The target is C-type lectin domain family 12 member B (CLEC12B), a C-type lectin-like protein. The sequence used here comes from the Laurasiatheria group of mammals and may cover just one domain:

Target: MEEEFLKAQISNLLMTQGQIAIKLCRELIIHTSDHRCNPCPKTWQWYQKSCYYFATNEEKTWSNSRKNCMDKNSTLVKIDSLEEKDFLKSQPFPKFSFFWLGLSWDPSGRSWLWEDGSVPSPFLFGTKEYAQTNGSKRCAYFQKGNVYLSRCSAEISWVCEKTAALVKIDDLD

The binder is a nanobody, a single antibody domain that meets its target largely through three loops, CDR1 to CDR3. The starting design is:

Start: QVQLQESGGGLVQAGGSLRLSCAASGNTSGVNTMGWYRQAPGKEREFVAAIARDIRPAYADSVKGRFTISRDNAKNTVYLQMNSLKPEDTAVYYCASRATQYWGQGTQVTVSS

Structure prediction before any mutation:
Amino acid sequence: MEEEFLKAQISNLLMTQGQIAIKLCRELIIHTSDHRCNPCPKTWQWYQKSCYYFATNEEKTWSNSRKNCMDKNSTLVKIDSLEEKDFLKSQPFPKFSFFWLGLSWDPSGRSWLWEDGSVPSPFLFGTKEYAQTNGSKRCAYFQKGNVYLSRCSAEISWVCEKTAALVKIDDLD
Amino acid sequence: QVQLQESGGGLVQAGGSLRLSCAASGNTSGVNTMGWYRQAPGKEREFVAAIARDIRPAYADSVKGRFTISRDNAKNTVYLQMNSLKPEDTAVYYCASRATQYWGQGTQVTVSS
Repeated sequence: MEEEFLKAQISNLLMTQGQIAIKLCRELIIHTSDHRCNPCPKTWQWYQKSCYYFATNEEKTWSNSRKNCMDKNSTLVKIDSLEEKDFLKSQPFPKFSFFWLGLSWDPSGRSWLWEDGSVPSPFLFGTKEYAQTNGSKRCAYFQKGNVYLSRCSAEISWVCEKTAALVKIDDLD
Repeated sequence: QVQLQESGGGLVQAGGSLRLSCAASGNTSGVNTMGWYRQAPGKEREFVAAIARDIRPAYADSVKGRFTISRDNAKNTVYLQMNSLKPEDTAVYYCASRATQYWGQGTQVTVSS
């Protein structure tokens, strides 16, 4: 009871702080050279140049997960670097730690492609058979730092990613 | 709304085996990921194992090779086969689903030395 009351107070204070921080961030950008605002929506997590939405309490097929991200002006998460892979591996999940990636098999080009059409880096797939092309396993998911393949009809949670918008100091002149 | 019912706990000697069951009922549409957590007295609840259709089963390092999680999709029931049990495995075992934030009463497993 007392803990729930304190959680509600913290949430309200954080919302008010967010509004003040946006206003102060604008003023500080005018007067400082190295200040940046948090460009991500509430409930999204900021890391480097991207915002991430973790759908930890829902499970959907790959296609429906992709559609959910599109409705949020985003895409299923793309892993561009080892640093991003480590970031995703380190994230706390409420109960379970596997989710859809924006990586699927393109039968026309006979290759795995991210949603933007790029080819995944070799570091992403392990040396195990799970990185092989498989007739029925055409979608990729992330589990404890590794990428595995499954049928796209499997229903698991997902992560959305979109570019973080930043205010550039050069635009202030 | 999804309801989870654990069963199969009991008292067993070290080195023995037990098989836990978790039956899901109610609105099980869209329920895919299910698994087990456990909590020993005075300790934090910890992950044990998870299973989902078409997904590689996941295990905590402390139980890998000794425990096997499996699922009967027709019965919406998940099983945890626990072999080579150790006194350290003594805990209340809770079934969990990603679709619900609630925990049941759990099933007690006691491993005597």

Numbering runs sequentially along each chain, so it doesn't match standard antibody schemes. Every structure and every binding effect described here is computed, not measured; read each outcome as a prediction from a model.

The modelled site on the target combines acidic, greasy and basic patches. E58 and E59 lie in one loop and E155 in another, F96 and F98 offer aromatic surface, K95 adds positive charge, and Y141 and S150 sit on strands. In the starting design, CDR1 residues N32 and T33 hydrogen-bond around target E59 and E155. In CDR2, I55 rests against target F98, Y141 and I156. In CDR3, R98 forms a salt bridge with target E59 and reaches T56, N57, F96 and S157. This design is the first parent; each mutant is compared with the best design so far.

In terms of predicted binding, the mutant pairing I to Q at position 55 (CDR2) with S to I at position 97 (CDR3) is a large step backward from the parent, which stays. Parent I55 packs against target F98, Y141 and I156, while the S97 backbone hydrogen-bonds to K95. The model finds no trustworthy placement for the mutant, so its new contacts can't be read. Polar Q probably suits the greasy pocket poorly, though the swap at 97 may share the blame.

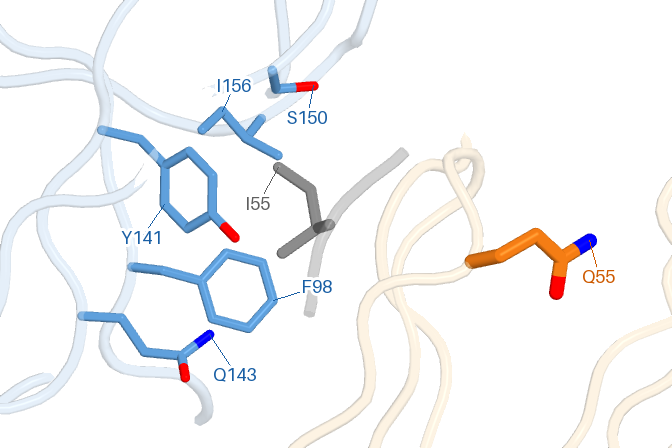
I to Q at position 55, laid onto the earlier design's pose: old side chain gray, new one orange, and target residues F98, Y141, Q143, S150 and I156 blue. These views use one predicted model apiece and draw its polar contacts as dashes; the discussion ignores those that don't recur across predictions.

The verdict on I to L at position 55 with S to L at position 97 is unchanged predicted binding, and the parent stays. L55 keeps the packing on target F98, Y141 and I156. L97 loses the backbone hydrogen bond to K95 without a steady replacement. L is as greasy as I and similar in size, which probably explains why the pocket accepts it.

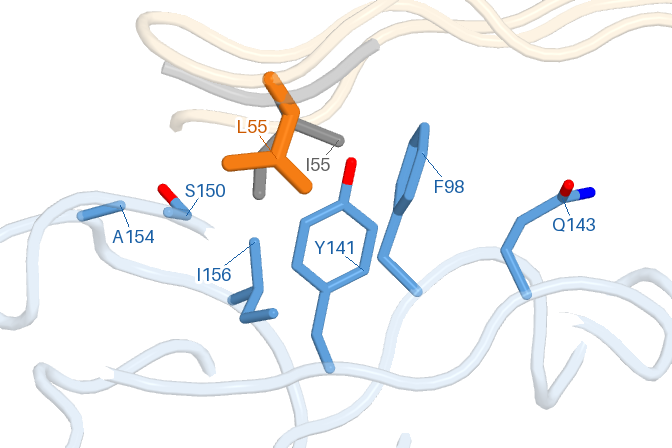
I to L at position 55, with target residues F98, Y141, Q143, S150, A154 and I156.

It is N to W at position 32 (CDR1) with A to V at position 99 (CDR3) whose consequences are reported here: predicted binding worsens, and the parent stays. W32 keeps the backbone hydrogen bond to target E59 and still bonds to and packs on E155. V99 only grazes N57. Elsewhere, binder R56 and S97 lose their backbone hydrogen bonds to Y141 and K95. W's bulk may disturb these neighbors, but the swaps aren't separated.

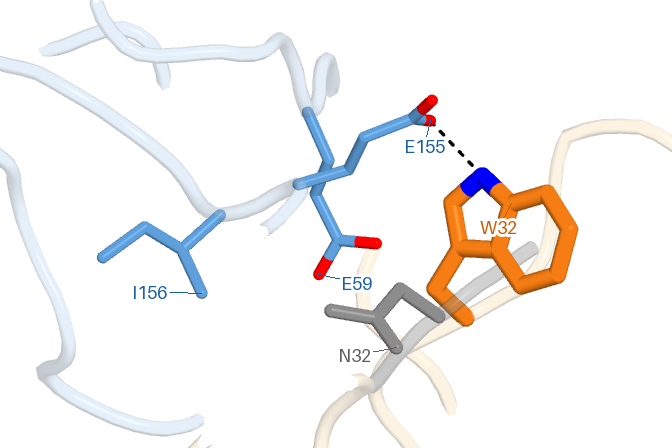
N to W at position 32, with target residues E59, E155 and I156.

G to W at position 30 (CDR1) with I to G at position 55 is evaluated for its effect on binding to the target, and the predicted call is strongly unfavorable; the parent stays. G30 sits at the edge, lightly touching target E59 and E155, while I55 fills the patch at F98, Y141 and I156. The mutant has no reliable modelled pose. G has no side chain to cover that patch, a likely contributor, though W30 could also do harm.

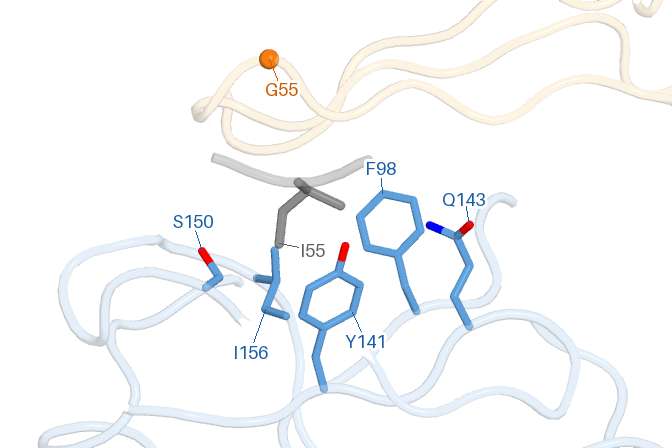
I to G at position 55, laid onto the earlier design's pose, with target residues F98, Y141, Q143, S150 and I156.

Predicted binding by the mutant with G to D at position 30 and I to F at position 55 trails that of the parent, which stays. F55 keeps the old packing and extends it to target W100, S150 and A154, and binder D54 gains a salt bridge with R151. Against that, T33 no longer packs on F98, and D30 sits near acidic E59. The wider contact at 55 doesn't explain the loss; repulsion between D30 and E59 is one possible reason.

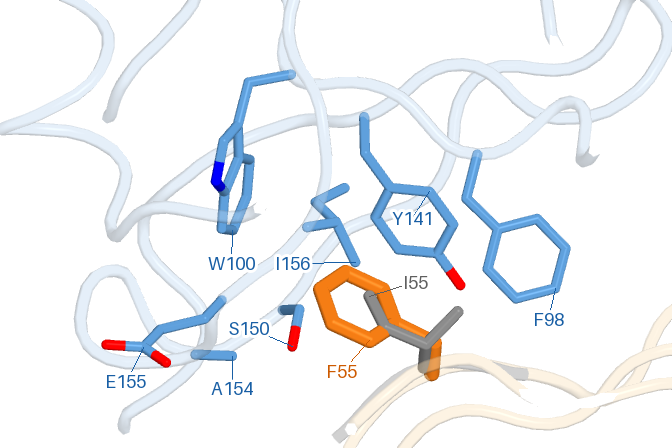
I to F at position 55, with target residues F98, W100, Y141, S150, A154, E155 and I156.

Next come R to A at position 98 and Q to Y at position 101, both in CDR3. Predicted binding outlook: likely positive, and this mutant becomes the parent. R98 gives up its salt bridge with target E59 and its hydrogen bonds to T56, F96 and S157. A98 instead makes a backbone hydrogen bond with E58 and packs on E59 and F96. Y101 packs on N57, which Q101 only brushed. The larger, aromatic Y may help, but nothing here separates it from the loss of R98.

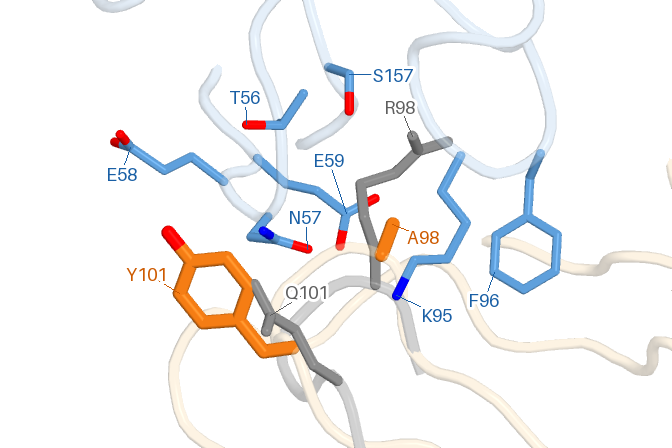
R to A at position 98 and Q to Y at position 101, with target residues T56, N57, E58, E59, K95, F96 and S157.

In terms of predicted binding, T to Q at position 33 (CDR1) with I to V at position 55 is a step backward from the parent, which stays. Q33 keeps its backbone hydrogen bond to target E59 and gains contact with I156 and S157, but the T side chain's bond to E59 is gone. V55 still packs on F98 and Y141 but drops I156. V is smaller than I, so it may fill the pocket less well.

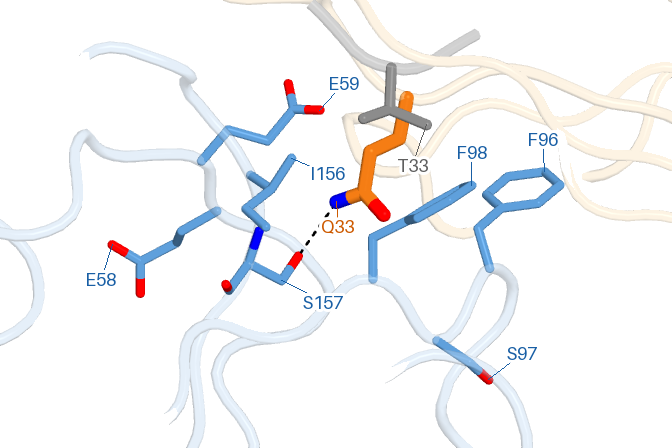
T to Q at position 33, with target residues E58, E59, F96, S97, F98, I156 and S157.

The verdict on N to R at position 32 with T to D at position 100 (CDR3) is sharply reduced predicted binding, so the parent stays. R32 forms a salt bridge with target E155 but loses N32's hydrogen bonds to E59 and E155. D100 keeps the backbone bond to K95, and binder Y101 gains one to T56. On charge alone R32 looks well matched to E155, so the contacts don't account for so large a drop.

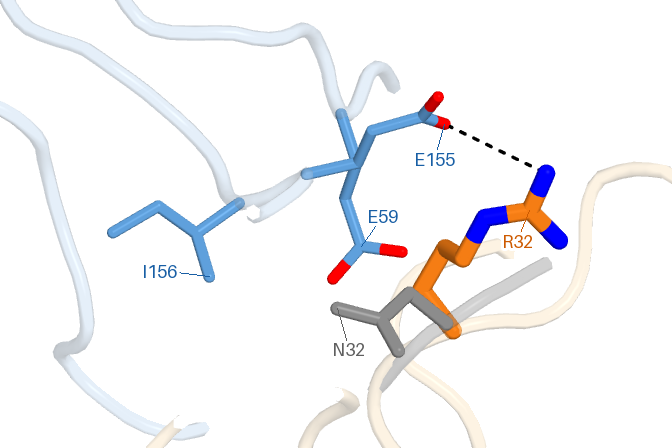
N to R at position 32, with target residues E59, E155 and I156.

It is G to A at position 30 with Y to H at position 101 whose consequences are reported here: predicted binding holds, and the parent stays. A30 has no steady contact, where G30 had only a faint one. H101 still packs on target N57 and adds a backbone hydrogen bond to it. H is also aromatic, which may be why it stands in for Y.

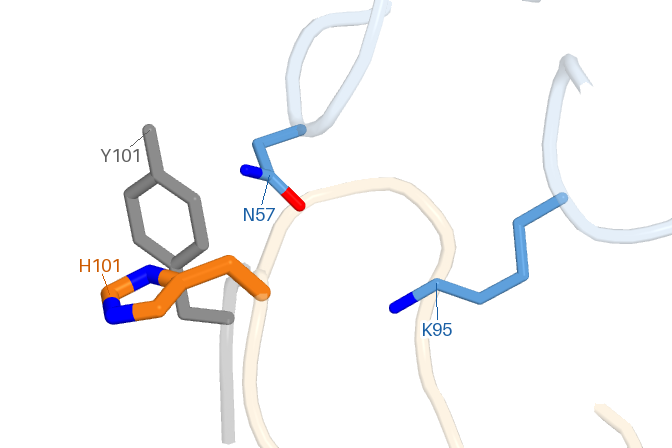
Y to H at position 101, with target residues N57 and K95.

I to T at position 55 with Y to L at position 101 is evaluated for its effect on binding to the target, and the predicted call is unfavorable; the parent stays. T55 holds on to target F98 and Y141 but loses I156, while L101 still packs on N57. Binder N32 also stops packing on E155. T is smaller and more polar than I, a plausible weakness in a greasy pocket.

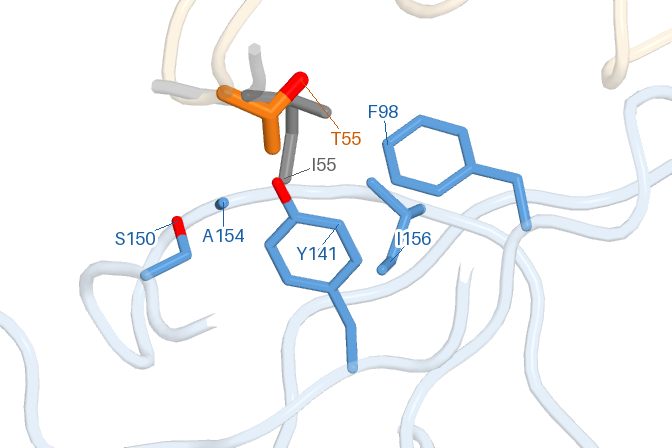
I to T at position 55, with target residues F98, Y141, S150, A154 and I156.

Predicted binding by the mutant with D to E at position 54 (CDR2) and Y to F at position 101 resembles that of the parent, which stays. E54 keeps the backbone hydrogen bond to target S150 and swaps D54's salt bridge with R151 for contacts with S153 and A154. F101 still packs on N57. E keeps D's negative charge and F keeps Y's aromatic ring, so both are modest changes.

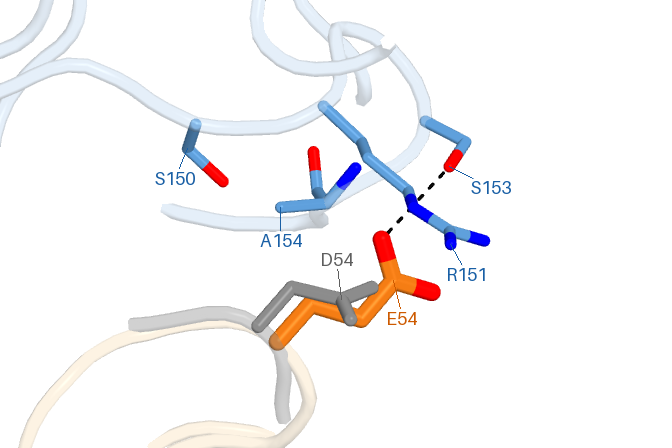
D to E at position 54, with target residues S150, R151, S153 and A154.

R to G at position 53 and D to L at position 54 are neighboring CDR2 swaps. Predicted binding outlook: likely negative, and the parent stays. G53, like R53, only skims target A154. L54 keeps the backbone hydrogen bond to S150 and packs on R151 and A154, but the salt bridge with R151 is lost. L carries no charge to pair with R151, which probably hurts.

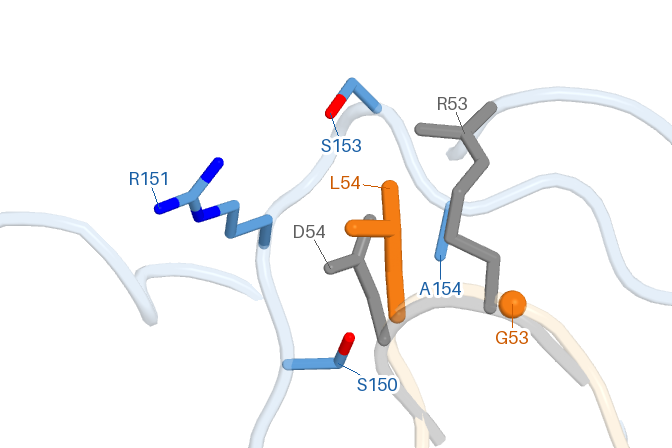
R to G at position 53 and D to L at position 54, with target residues S150, R151, S153 and A154.

In terms of predicted binding, T to P at position 33 with I to L at position 55 is a large step backward from the parent, which stays. T33 hydrogen-bonds to target E59 through both backbone and side chain and packs on F96 and F98. The mutant's pose can't be trusted. L55 was tolerated earlier, in another pairing, so suspicion falls on P33, which lacks T's polar side chain.

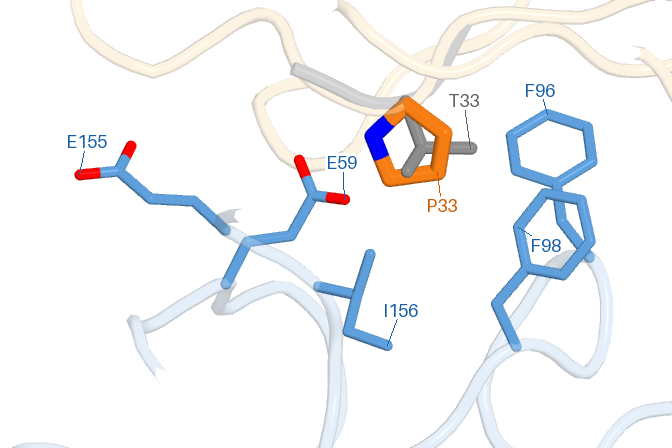
T to P at position 33, laid onto the earlier design's pose, with target residues E59, F96, F98, E155 and I156.

The verdict on G to L at position 35 (CDR1) with R to E at position 56 (CDR2) is improved predicted binding, and both swaps carry forward in the new parent. L35 packs on target S97, where G35 only brushed F96. E56 gives up R56's backbone hydrogen bond to Y141 and its packing on Y148. L's added bulk may help, but several neighboring contacts also disappear, so the contacts explain the gain only in part.

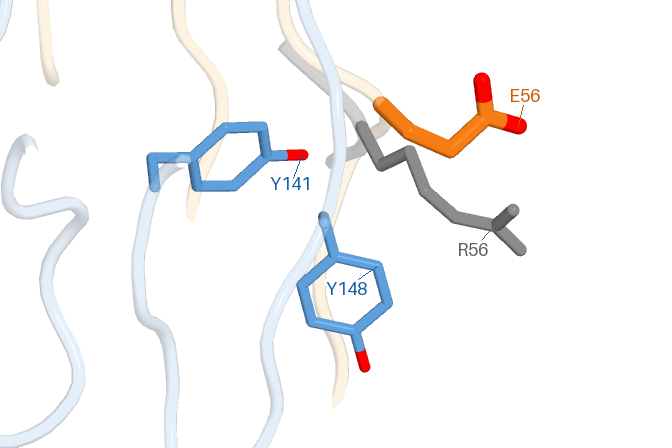
R to E at position 56, with target residues Y141 and Y148.

It is T to G at position 100 with Y to Q at position 101 whose consequences are reported here: predicted binding improves, and this mutant becomes the parent. T100 has no steady contact in the previous parent; G100 makes a backbone hydrogen bond with target T56. Q101 trades Y101's packing on F93 and P94 for packing on T56 and P94, and binder A99 now packs on E58. Q's polarity may suit T56, but the two swaps can't be told apart.

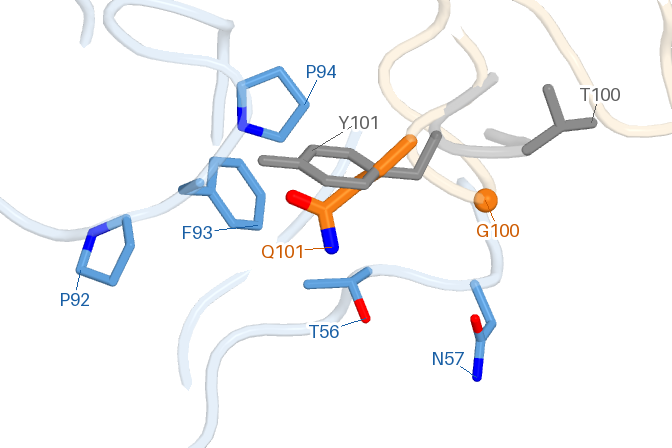
T to G at position 100 and Y to Q at position 101, with target residues T56, N57, P92, F93 and P94.

D to N at position 54 with A to E at position 58, both in CDR2, is evaluated for its effect on binding to the target, and the predicted call is strongly unfavorable; the parent stays. D54's backbone bonds to target S150 and its side chain sits by A154, while small A58 packs on F98 and Q143. The mutant's modelled pose is unreliable. A charged, larger E beside aromatic F98 is a likely problem, though N54 also removes a charge.

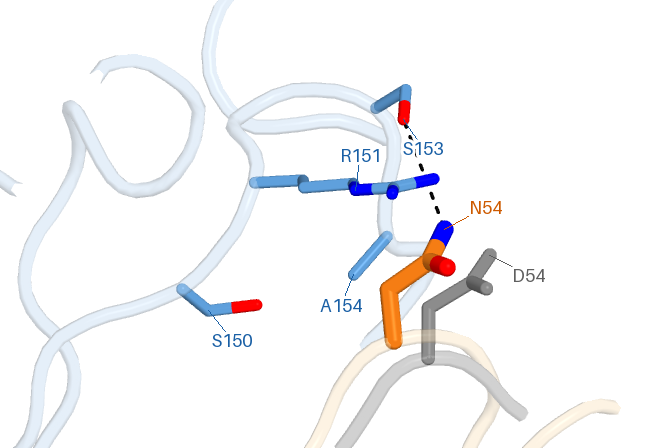
D to N at position 54, with target residues S150, R151, S153 and A154.

Predicted binding by the mutant with L to F at position 35 and A to L at position 58 trails that of the parent by a wide margin, so the parent stays. F35 still packs on target S97, but L58 shifts from F98 to F96, and binder Y37 loses its contacts with K95. A new salt bridge between binder R53 and E155 doesn't make up for this. Both new side chains are bulkier, so crowding is a reasonable suspicion.

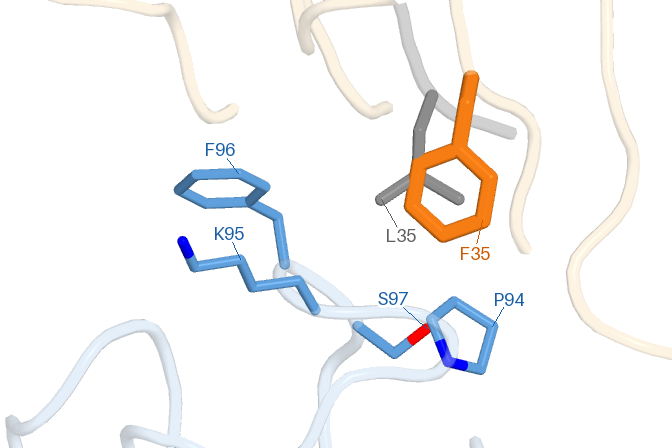
L to F at position 35, with target residues P94, K95, F96 and S97.

The overall best is therefore the parent from the T100G and Y101Q swaps, predicted to bind far better than the start. It differs from the start by L35, E56, A98 and G100; position 101 is back to its original Q.

Final: QVQLQESGGGLVQAGGSLRLSCAASGNTSGVNTMLWYRQAPGKEREFVAAIARDIEPAYADSVKGRFTISRDNAKNTVYLQMNSLKPEDTAVYYCASAAGQYWGQGTQVTVSS

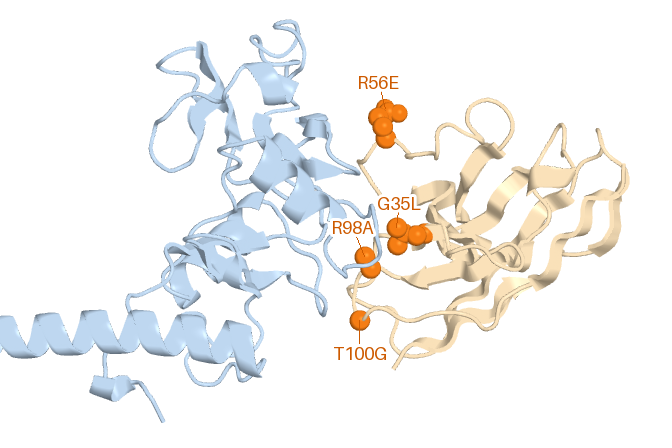
The whole final complex, with the target pale blue, the binder pale orange and the side chains that differ from the start shown as orange spheres.

What the predictions favor for this target starts with a greasy, medium-sized side chain at binder position 55, against target F98, Y141 and I156. I serves well and L looks equivalent in one pairing; Q, G, F, V and T all appear in weaker mutants, though never alone. At 32 and 33, the polar pair N and T is worth keeping for its hydrogen bonds around E59 and E155, since every replacement tried there comes with a loss. At 54, an acidic residue looks safest: E holds level, while L and N appear in losing pairs. Position 58 seems to want something small, as both E and L coincide with large losses. L at 35 and G at 100 belong to improved designs, as does replacing R98 with A, which suggests that a salt bridge to E59 isn't essential. Position 101 is forgiving, with Y, H, F and Q all workable in some setting. The main things to avoid are polar or undersized residues at 55, bulk or charge at 58, and trusting a new salt bridge or wider packing to guarantee a gain. Most of these swaps were tested in pairs, so single-swap tests would be the natural way to firm up the lessons.